Student: The target is a HEAT repeat domain-containing protein from Sphingobacteriales: MLSQQLLAKLISSTIGKAKVLELTSTITEQQFPLCDLIDLTFHPDKKIAFRASWILENVLMQNANAYVTDLPYLLHRFPEVNHASSQRHYANILTRLTSSKGHPDIKAALANINMEPVVEKLFDWMIDPKVLVAVKCSAAEALMHLSQRYDWITEELRNQLEFLMRNGTAALQARGKMILKKIQTKS

The starting nanobody, numbered sequentially along its chain, is: QVQLVESGGGLVQAGGSLRLSCAASGSLSDFSNVGWYRQAPGKQRDFLAVIYSNGFTDYADSVKGRFTISRDNAKNTAYLQMNSLKVEDTAVYYCAARKSFGGTLDYWGQGTQVTVSS

In silico complex, binder last:
Amino acid sequence: MLSQQLLAKLISSTIGKAKVLELTSTITEQQFPLCDLIDLTFHPDKKIAFRASWILENVLMQNANAYVTDLPYLLHRFPEVNHASSQRHYANILTRLTSSKGHPDIKAALANINMEPVVEKLFDWMIDPKVLVAVKCSAAEALMHLSQRYDWITEELRNQLEFLMRNGTAALQARGKMILKKIQTKS
Amino acid sequence: QVQLVESGGGLVQAGGSLRLSCAASGSLSDFSNVGWYRQAPGKQRDFLAVIYSNGFTDYADSVKGRFTISRDNAKNTAYLQMNSLKVEDTAVYYCAARKSFGGTLDYWGQGTQVTVSS
């Protein structure tokens, strides 16, 4: 039976994608508490934190609606994410969870959670020069999704995207243009 | 498979306190979270509070500061301490235990009535 301590031990050494998928399956089959996996993403050993974040993304990408009751804890911890590899996985998770194409149960659960701290953190990532471009792009997309609920996001997101795109890579410019097109009708 | 039994409900004057208990026939530590909900006649069931296996708690805005959820793993019991009760708090109170995976593997108690008189 998998425990948080055993999982931490199993991911304390180098693992590849095949092992991540195996542990993802074990977590779902044994009904491992998601909050204990989330806690490992904040582990002081950065390699454990990174690998736990990778597994967390895979678990949620495969079956997020099975974890609806864990969303309050996930979103409570989100503003604490500072590790670069964890930022990437958490940004991808947020982009998926906030998508308009997501499961109705997820949409209903998110509507009952005050996500303003999450919005603030996503903007902090867009502003921070140390945050990777891929993370900024995912954060911007999650913010675009959340603008349906928090109207003030639209103007601030537009301003931040235009600023980033002036000095950004071709990938950032392409992604930013797509997001700007999608939000321009709200003003 | 797991049974939940609420107790501690009853009649209380506004401004008073009650402590609700949710006793489980199995181990509460096997669940991702345990929560309290309430339903007044003709209304939807409202979320009140949740406690996770790692000890994290969350509350609905309407009860934050007045209600406190806790658990005692040795007794397989979760508690809802309700202070500064208002007439609006009158409802049937339910506990539920939930697993992360499966979504539909929720276990509910039968409910306990709380009536707050003015």
């Amino acid at each position: 039976m998998l425990s948080q301590q055993l999982l931490a031990k199993l991911i304390s050494s180098t693992i590849g994608k095949a092992k991540v998928l195996e542990l993802t399956s074990t977590i779902t089959e044994q009904q491992f508490p998601l909050c204990d996996l989330i806690d490992l993403t904040f582990h002081p050993d950065k390699k454990i934190a990174f690998r736990a974040s990778w597994i967390l993304e895979n678990v949620l990408m495969q079956n997020a609606n099975a974890y609806v009751t864990d969303l309050p804890y996930l979103l409570h911890r989100f503003p604490e994410v500072n590790h670069a590899s964890s930022q990437r996985h958490y940004a991808n998770i947020l982009t998926r969870l906030t998508s308009s194409k997501g499961h109705p149960d997820i949409k209903a659960a998110l509507a009952n959670i005050n996500m303003e701290p999450v919005v603030e953190k996503l903007f902090d990532w867009m502003i921070d020069p140390k945050v990777l471009v891929a993370v900024k792009c995912s954060a911007a997309e999650a913010l675009m999704h959340l603008s349906q609920r928090y109207d003030w996001i639209t103007e601030e997101l537009r301003n931040q995207l235009e600023f980033l795109m002036r000095n950004g890579t071709a990938a950032l410019q392409a992604r930013g243009k797509m997001i700007l097109k999608k939000i321009q009708t709200k003003s | 498979q797991v049974q939940l039994v609420e107790s501690g409900g009853g009649l209380v004057q506004a401004g008073g306190s009650l402590r609700l208990s949710c006793a489980a026939s199995g181990s509460l530590s096997d669940f991702s979270n345990v929560g309290w909900y309430r339903q007044a006649p003709g209304k939807q069931r409202d979320f009140l509070a949740v406690i996770y296996s790692n000890g994290f708690t969350d509350y609905a805005d309407s009860v934050k500061g007045r209600f406190t959820i806790s658990r005692d793993n040795a007794k397989n019991t979760a508690y809802l301490q309700m202070n500064s009760l208002k007439v609006e708090d009158t409802a049937v109170y339910y506990c539920a235990a939930r697993k992360s995976f499966g979504g539909t593997l929720d276990y509910w108690g039968q409910g306990t009535q709380v009536t707050v008189s003015s």

Tutor: Every structure and outcome here is a computed view of the interface, with no laboratory measurement behind it.

Student: Is p.Phe101Tyr, in CDR3, predicted to be a stronger binder than the starting design?

Tutor: Yes, stronger. Phe101 lies against the target's Thr28, Gln31 and Tyr67. Tyrosine keeps only Gln31, while the binder's Ser100 picks up target Pro33. A hydroxyl may suit this partly polar patch, but the contacts don't explain the gain. This mutant becomes the parent, the design to beat.

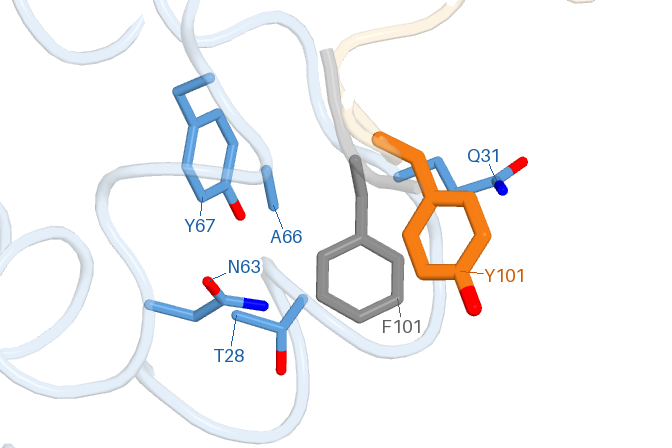
Position 101 in p.Phe101Tyr near target Thr28, Gln31 and Tyr67, with the old side chain gray, the new one orange and target residues blue. The close-ups each come from a single predicted structure, whose polar contacts are dashed; the description keeps to bonds found in a majority of the models.

Student: Should we expect p.Ser100Gly, next door, to be a gain-of-binding mutation?

Tutor: No, it is predicted to lose binding. Ser100 touches the target's Pro33 and Tyr67 and hydrogen-bonds to its Leu34 backbone. Glycine has no side chain to do this, and the binder's Ser32 also loses its bond to target Asp70. Those losses probably matter in this parent, which we keep.

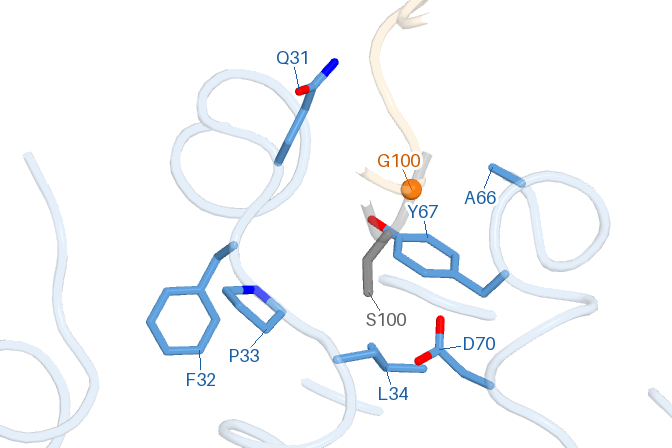
The p.Ser100Gly site beside target Pro33, Leu34, Tyr67 and Asp70.

Student: With p.Asn33Gln/p.Asp58Tyr/p.Ser100Gly, would predicted binding remain the same?

Tutor: No, it would increase greatly. In CDR1, Asn33 bonds to target Thr69, whereas the longer Gln33 bonds to both Thr69 and Asp70. In CDR2, Asp58 only grazes target Pro72, but tyrosine rests against it and bonds to the target's Asn112 backbone. Gly100 again gives up serine's contacts. Since glycine hurts alone, its companions plausibly compensate, though neither is isolated here. All three enter the parent.

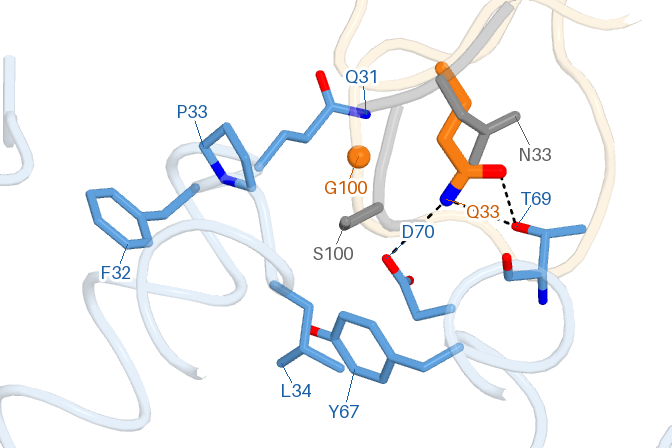
The p.Asn33Gln and p.Ser100Gly sites with target Gln31, Pro33, Thr69 and Asp70.

Student: Would p.Ser32Arg, in CDR1, make the binder better?

Tutor: Probably not; it looks far worse. Ser32 sits against target Pro33, and with arginine no reliable bound arrangement emerges. A long, charged side chain may not fit there. Serine stays.

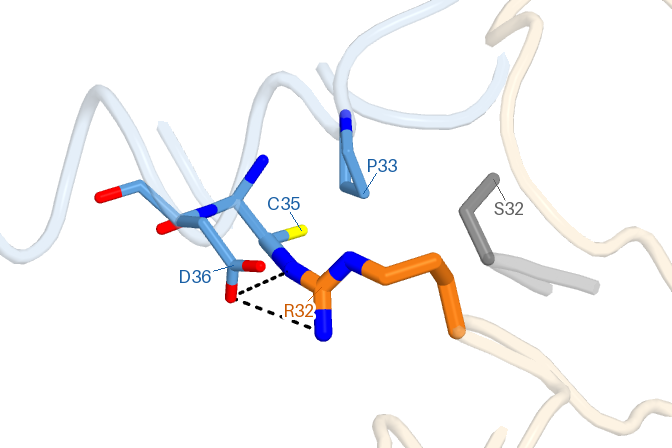
The p.Ser32Arg site near target Pro33, Cys35 and Asp36.

Student: Is p.Asn54Ile/p.Lys99Leu/p.Tyr101Asn expected to bind more strongly?

Tutor: No, it is predicted to bind about as well. In CDR2, Ile54 keeps contact with target Cys35 and Tyr73 but cannot make asparagine's hydrogen bonds to Asp39 and Tyr73. Leu99 loses lysine's faint touch on target Gln31. Asn101 trades the ring's broader packing for target Gln31 and Pro33, including a bond to the Gln31 backbone. The binder also shifts, bringing its Phe47 to target Asn112 and its Phe56 to target Pro72, which may offset the losses. The parent is unchanged.

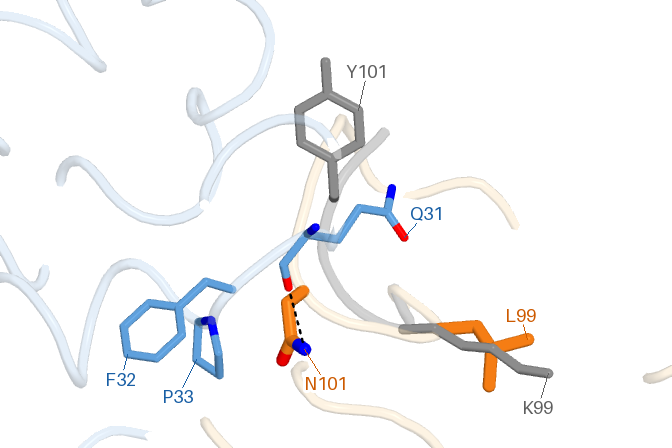
The p.Tyr101Asn and p.Lys99Leu sites by target Gln31, Phe32 and Pro33, with the parent overlaid on the mutant's pose.

Student: Does p.Gln33Phe/p.Ser53Thr/p.Gly100Ile count as a predicted gain of binding?

Tutor: No, as a large loss, with no dependable placement on the target. Phenylalanine cannot supply Gln33's bonds to target Thr69 and Asp70. Thr53, in CDR2, adds a branch near target Pro33, Cys35 and Asp36, and Ile100 adds bulk near target Gln31. Any of these could be responsible, and none is kept.

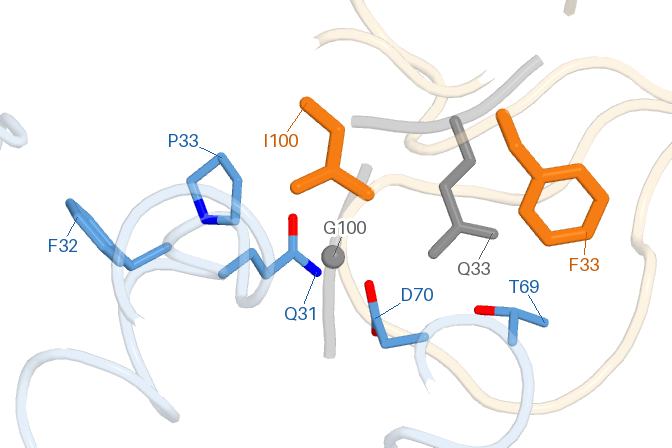
The p.Gln33Phe and p.Gly100Ile sites near target Gln31, Pro33, Thr69 and Asp70.

Student: If p.Ser32Glu were the only difference from the parent, would modelled binding hold steady?

Tutor: No, it would drop sharply. Glutamate loses serine's contact with target Pro33 and finds no lasting partner. The binder's Asn54 also lets go of target Cys35 and Asp39, despite some new contacts elsewhere. Both charges fare badly at 32, so size is the likelier problem, and we keep serine.

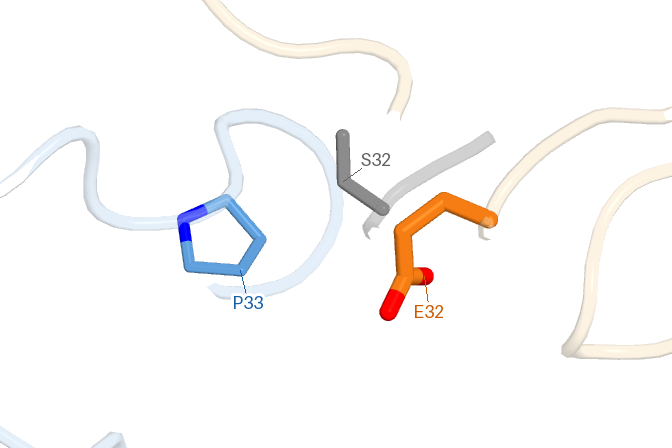
The p.Ser32Glu site beside target Pro33.

Student: Would p.Arg98Lys, in CDR3, improve the binder?

Tutor: Probably, yes. Arg98 hydrogen-bonds to target Thr69. Lysine keeps that bond and adds a salt bridge to target Asp70, perhaps because its compact charged tip fits better. The binder's Tyr101 also leaves target Gln31, gaining Ile27, Leu34 and a backbone-to-backbone bond with Phe32. Lys98 joins the parent.

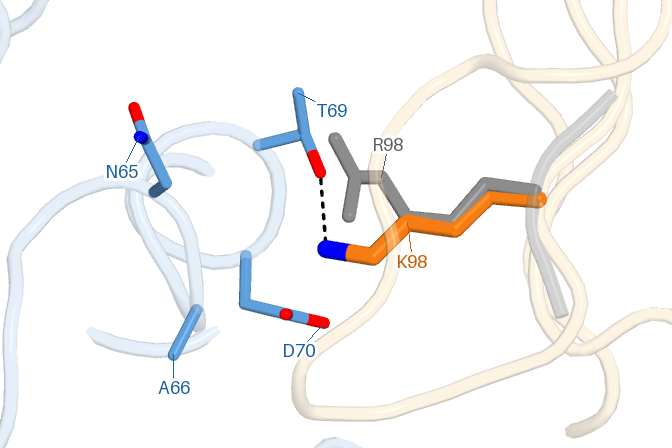
The p.Arg98Lys site with target Asn65, Ala66, Thr69 and Asp70.

Student: Is p.Ser53Trp a stronger binder in the predictions?

Tutor: No, it is far weaker, and no convincing complex forms. Ser53 just brushes the target's Pro33, Cys35 and Asp36. Light contact need not mean spare room, and tryptophan's double ring probably crowds them. Ser53 remains.

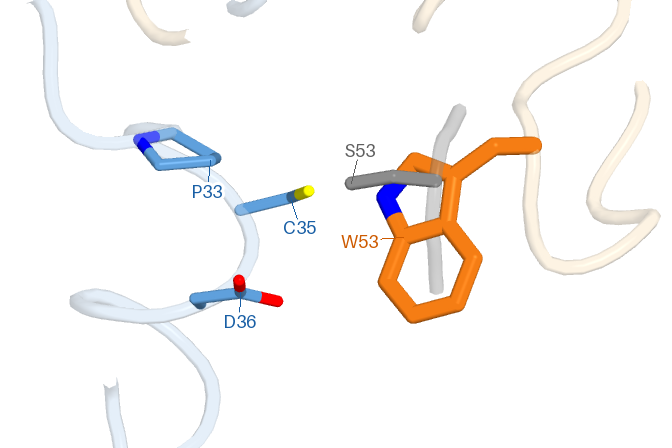
The p.Ser53Trp site facing target Pro33, Cys35 and Asp36.

Student: Should p.Tyr58Val be considered a gain-of-binding mutation?

Tutor: No, the predicted effect is neutral. Valine hardly reaches target Pro72 and lacks tyrosine's bond to the target's Asn112 backbone. Meanwhile, the binder's Tyr101 swaps target Ile27, Phe32 and Leu34 for a bond to Gln31, which Gly100 also bonds, and the binder's Tyr52 gains target Asp70. Tyr58's contacts seem dispensable here, but with no gain the parent keeps it.

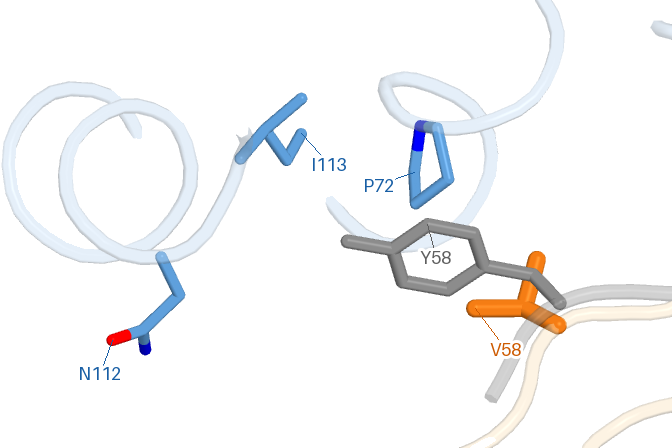
The p.Tyr58Val site near target Pro72, Asn112 and Ile113.

Student: With only p.Asn54Tyr, would predicted binding stay the same?

Tutor: No, it would fall steeply, leaving no trustworthy binding mode. Asn54 nestles against target Cys35 and bonds to Asp39 and Tyr73. Isoleucine lacks those bonds too, yet is tolerated in its triple mutant, so tyrosine's bulk is the more likely cause. We retain asparagine.

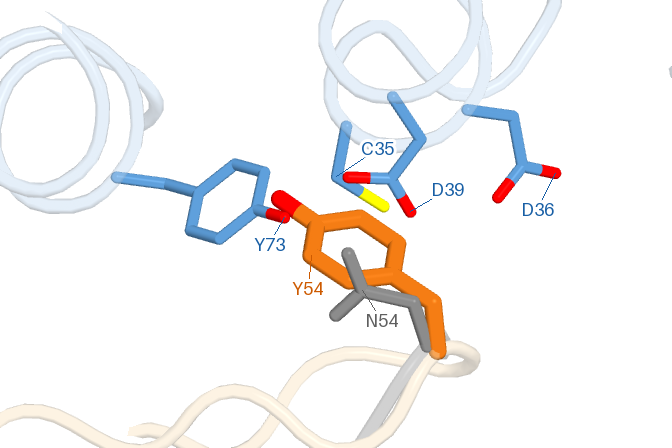
The p.Asn54Tyr site among target Cys35, Asp36, Asp39 and Tyr73, with the mutant overlaid on the parent's pose.

Student: Would p.Gln33Asn/p.Tyr58Asp/p.Tyr101Phe make a better binder?

Tutor: Probably not; it looks worse. All three restore starting residues. Asn33 bonds to target Thr69 but misses Asp70, and Asp58 loses target Asn112 and most contact with Pro72. In the parent, Tyr101 hydrogen-bonds to target Gln62 and the Val59 backbone. Phenylalanine, lacking a hydroxyl, makes neither bond and moves from target Ile27 and Leu34 toward Gln31 and Asn63. The binder's Lys98 also loses its bond to target Thr69. The loss can't be assigned to one mutation, and the parent stands.

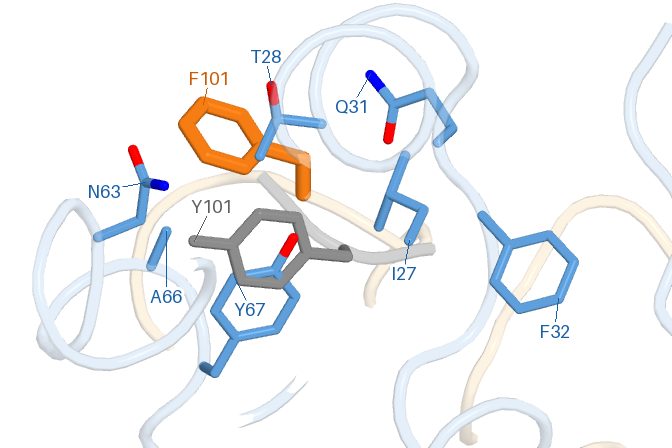
The p.Tyr101Phe site with target Ile27, Thr28, Gln31, Asn63 and Tyr67.

Student: Is p.Gly100Leu expected to be a stronger binder?

Tutor: No, a much weaker one. Gly100 skims target Gln31 and Phe32. Leucine reaches target Pro33, but the binder's Tyr101 loses target Ile27 and Thr28 and meets Met1, while its Tyr52 leaves target Cys35. Bulk at 100 seems to displace more useful contacts, so glycine stays.

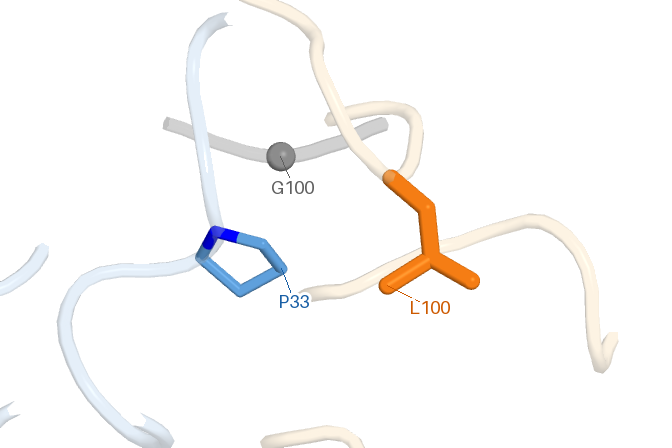
The p.Gly100Leu site by target Pro33, with the parent overlaid on the mutant's pose.

Student: Does p.Lys99Asn gain binding in the predictions?

Tutor: No, it loses binding. Both residues only graze target Gln31, but the binder's Tyr101 loses target Ile27, Phe32 and Leu34. The effect may run through loop shape, although p.Tyr58Val sheds those same contacts harmlessly, so the explanation is incomplete. Lys99 is retained.

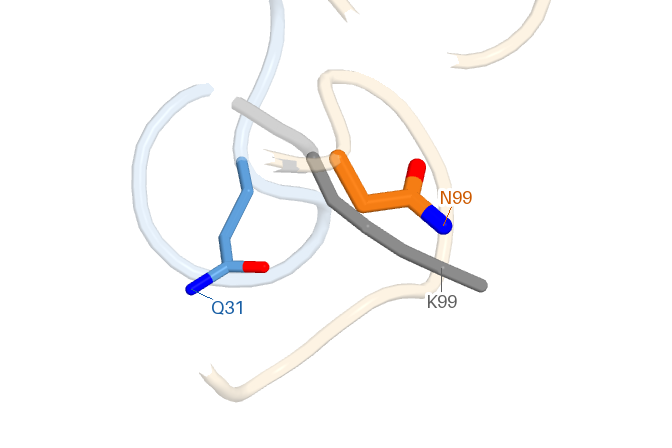
The p.Lys99Asn site next to target Gln31.

Student: If p.Ser32Val were the sole change, would computed binding remain the same?

Tutor: No, it would decrease greatly. Valine still touches target Pro33, while the binder's Tyr101 exchanges target Ile27, Phe32 and Leu34 for Gln31. That hardly explains so large a drop. Taken with arginine and glutamate, it suggests that position 32 needs serine's small size, and perhaps its hydroxyl. The parent stays.

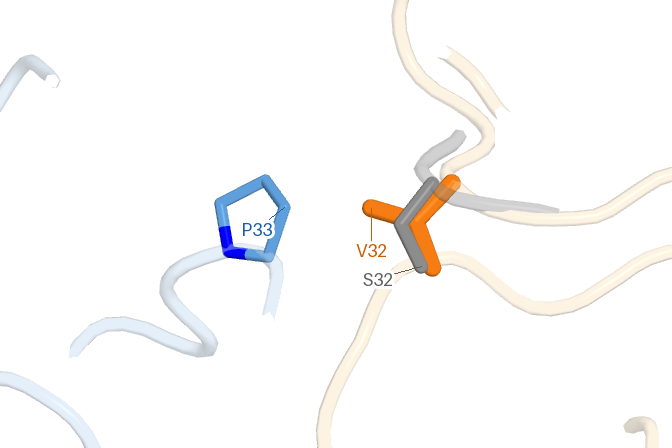
The p.Ser32Val site beside target Pro33.

Student: Would p.Lys99Ser/p.Gly100Arg/p.Tyr101Phe improve on the parent?

Tutor: Probably not; it looks worse. Ser99 brushes target Gln31 as lysine does, and Arg100 reaches target Pro33. Phe101 touches only target Met1, abandoning tyrosine's whole site, and the binder's Lys98 loses its bond to target Thr69. This echoes the displacement with Leu100, though the three effects can't be separated. None is kept.

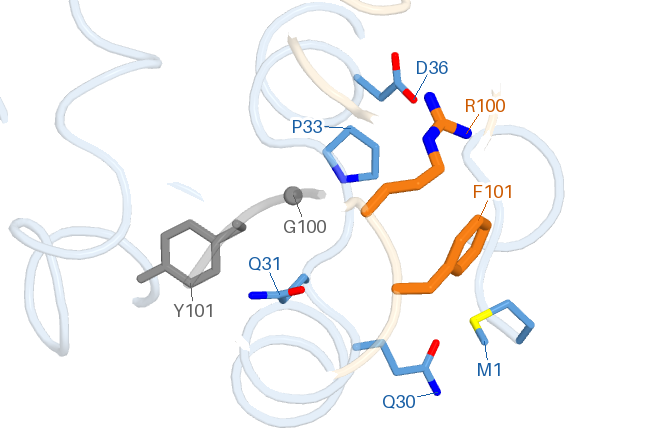
The p.Tyr101Phe and p.Gly100Arg sites near target Met1, Gln31 and Pro33, with the parent overlaid on the mutant's pose.

Student: Which design is best overall?

Tutor: The current parent, p.Asn33Gln/p.Asp58Tyr/p.Arg98Lys/p.Ser100Gly/p.Phe101Tyr, whose interface is confidently modelled and which is predicted to bind far better than the start: QVQLVESGGGLVQAGGSLRLSCAASGSLSDFSQVGWYRQAPGKQRDFLAVIYSNGFTYYADSVKGRFTISRDNAKNTAYLQMNSLKVEDTAVYYCAAKKGYGGTLDYWGQGTQVTVSS

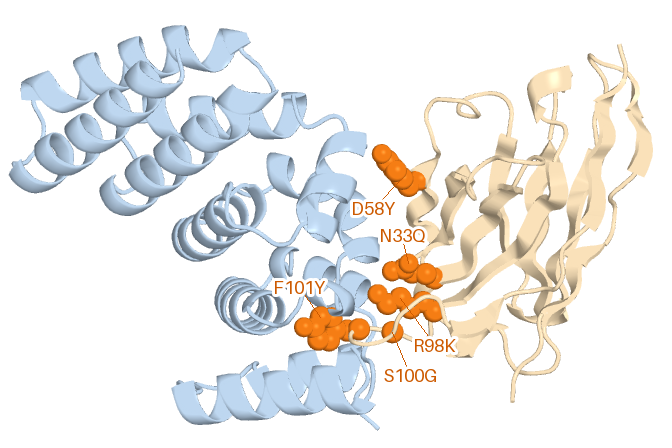
The whole final complex, with the target pale blue, the binder pale orange and side chains that differ from the start as orange spheres.

Student: What does this target want from a binder?

Tutor: The predictions favor polar partners for target Thr69 and Asp70: glutamine at binder position 33 and lysine at 98. They favor tyrosine at 101, with its ring among target Ile27, Thr28, Leu34 and Tyr67 and hydrogen bonds to Val59 and Gln62.

In CDR2, Tyr52 and Asn54 cover target Cys35 and Tyr73, with Asn54 also bonding to Asp39, and Phe56 meets target Tyr73 and His76. The aromatics at 52 and 56 are never varied, so their importance is inferred from contacts. Position 58 accepts tyrosine or valine.

Near the target's stretch from Gln31 to Asp36, the predictions favor small residues: serine at binder positions 32 and 53, and glycine at 100, though glycine helps only as part of a combination, if at all. They disfavor bulk at these positions, a large ring at 54, and asparagine in place of Lys99.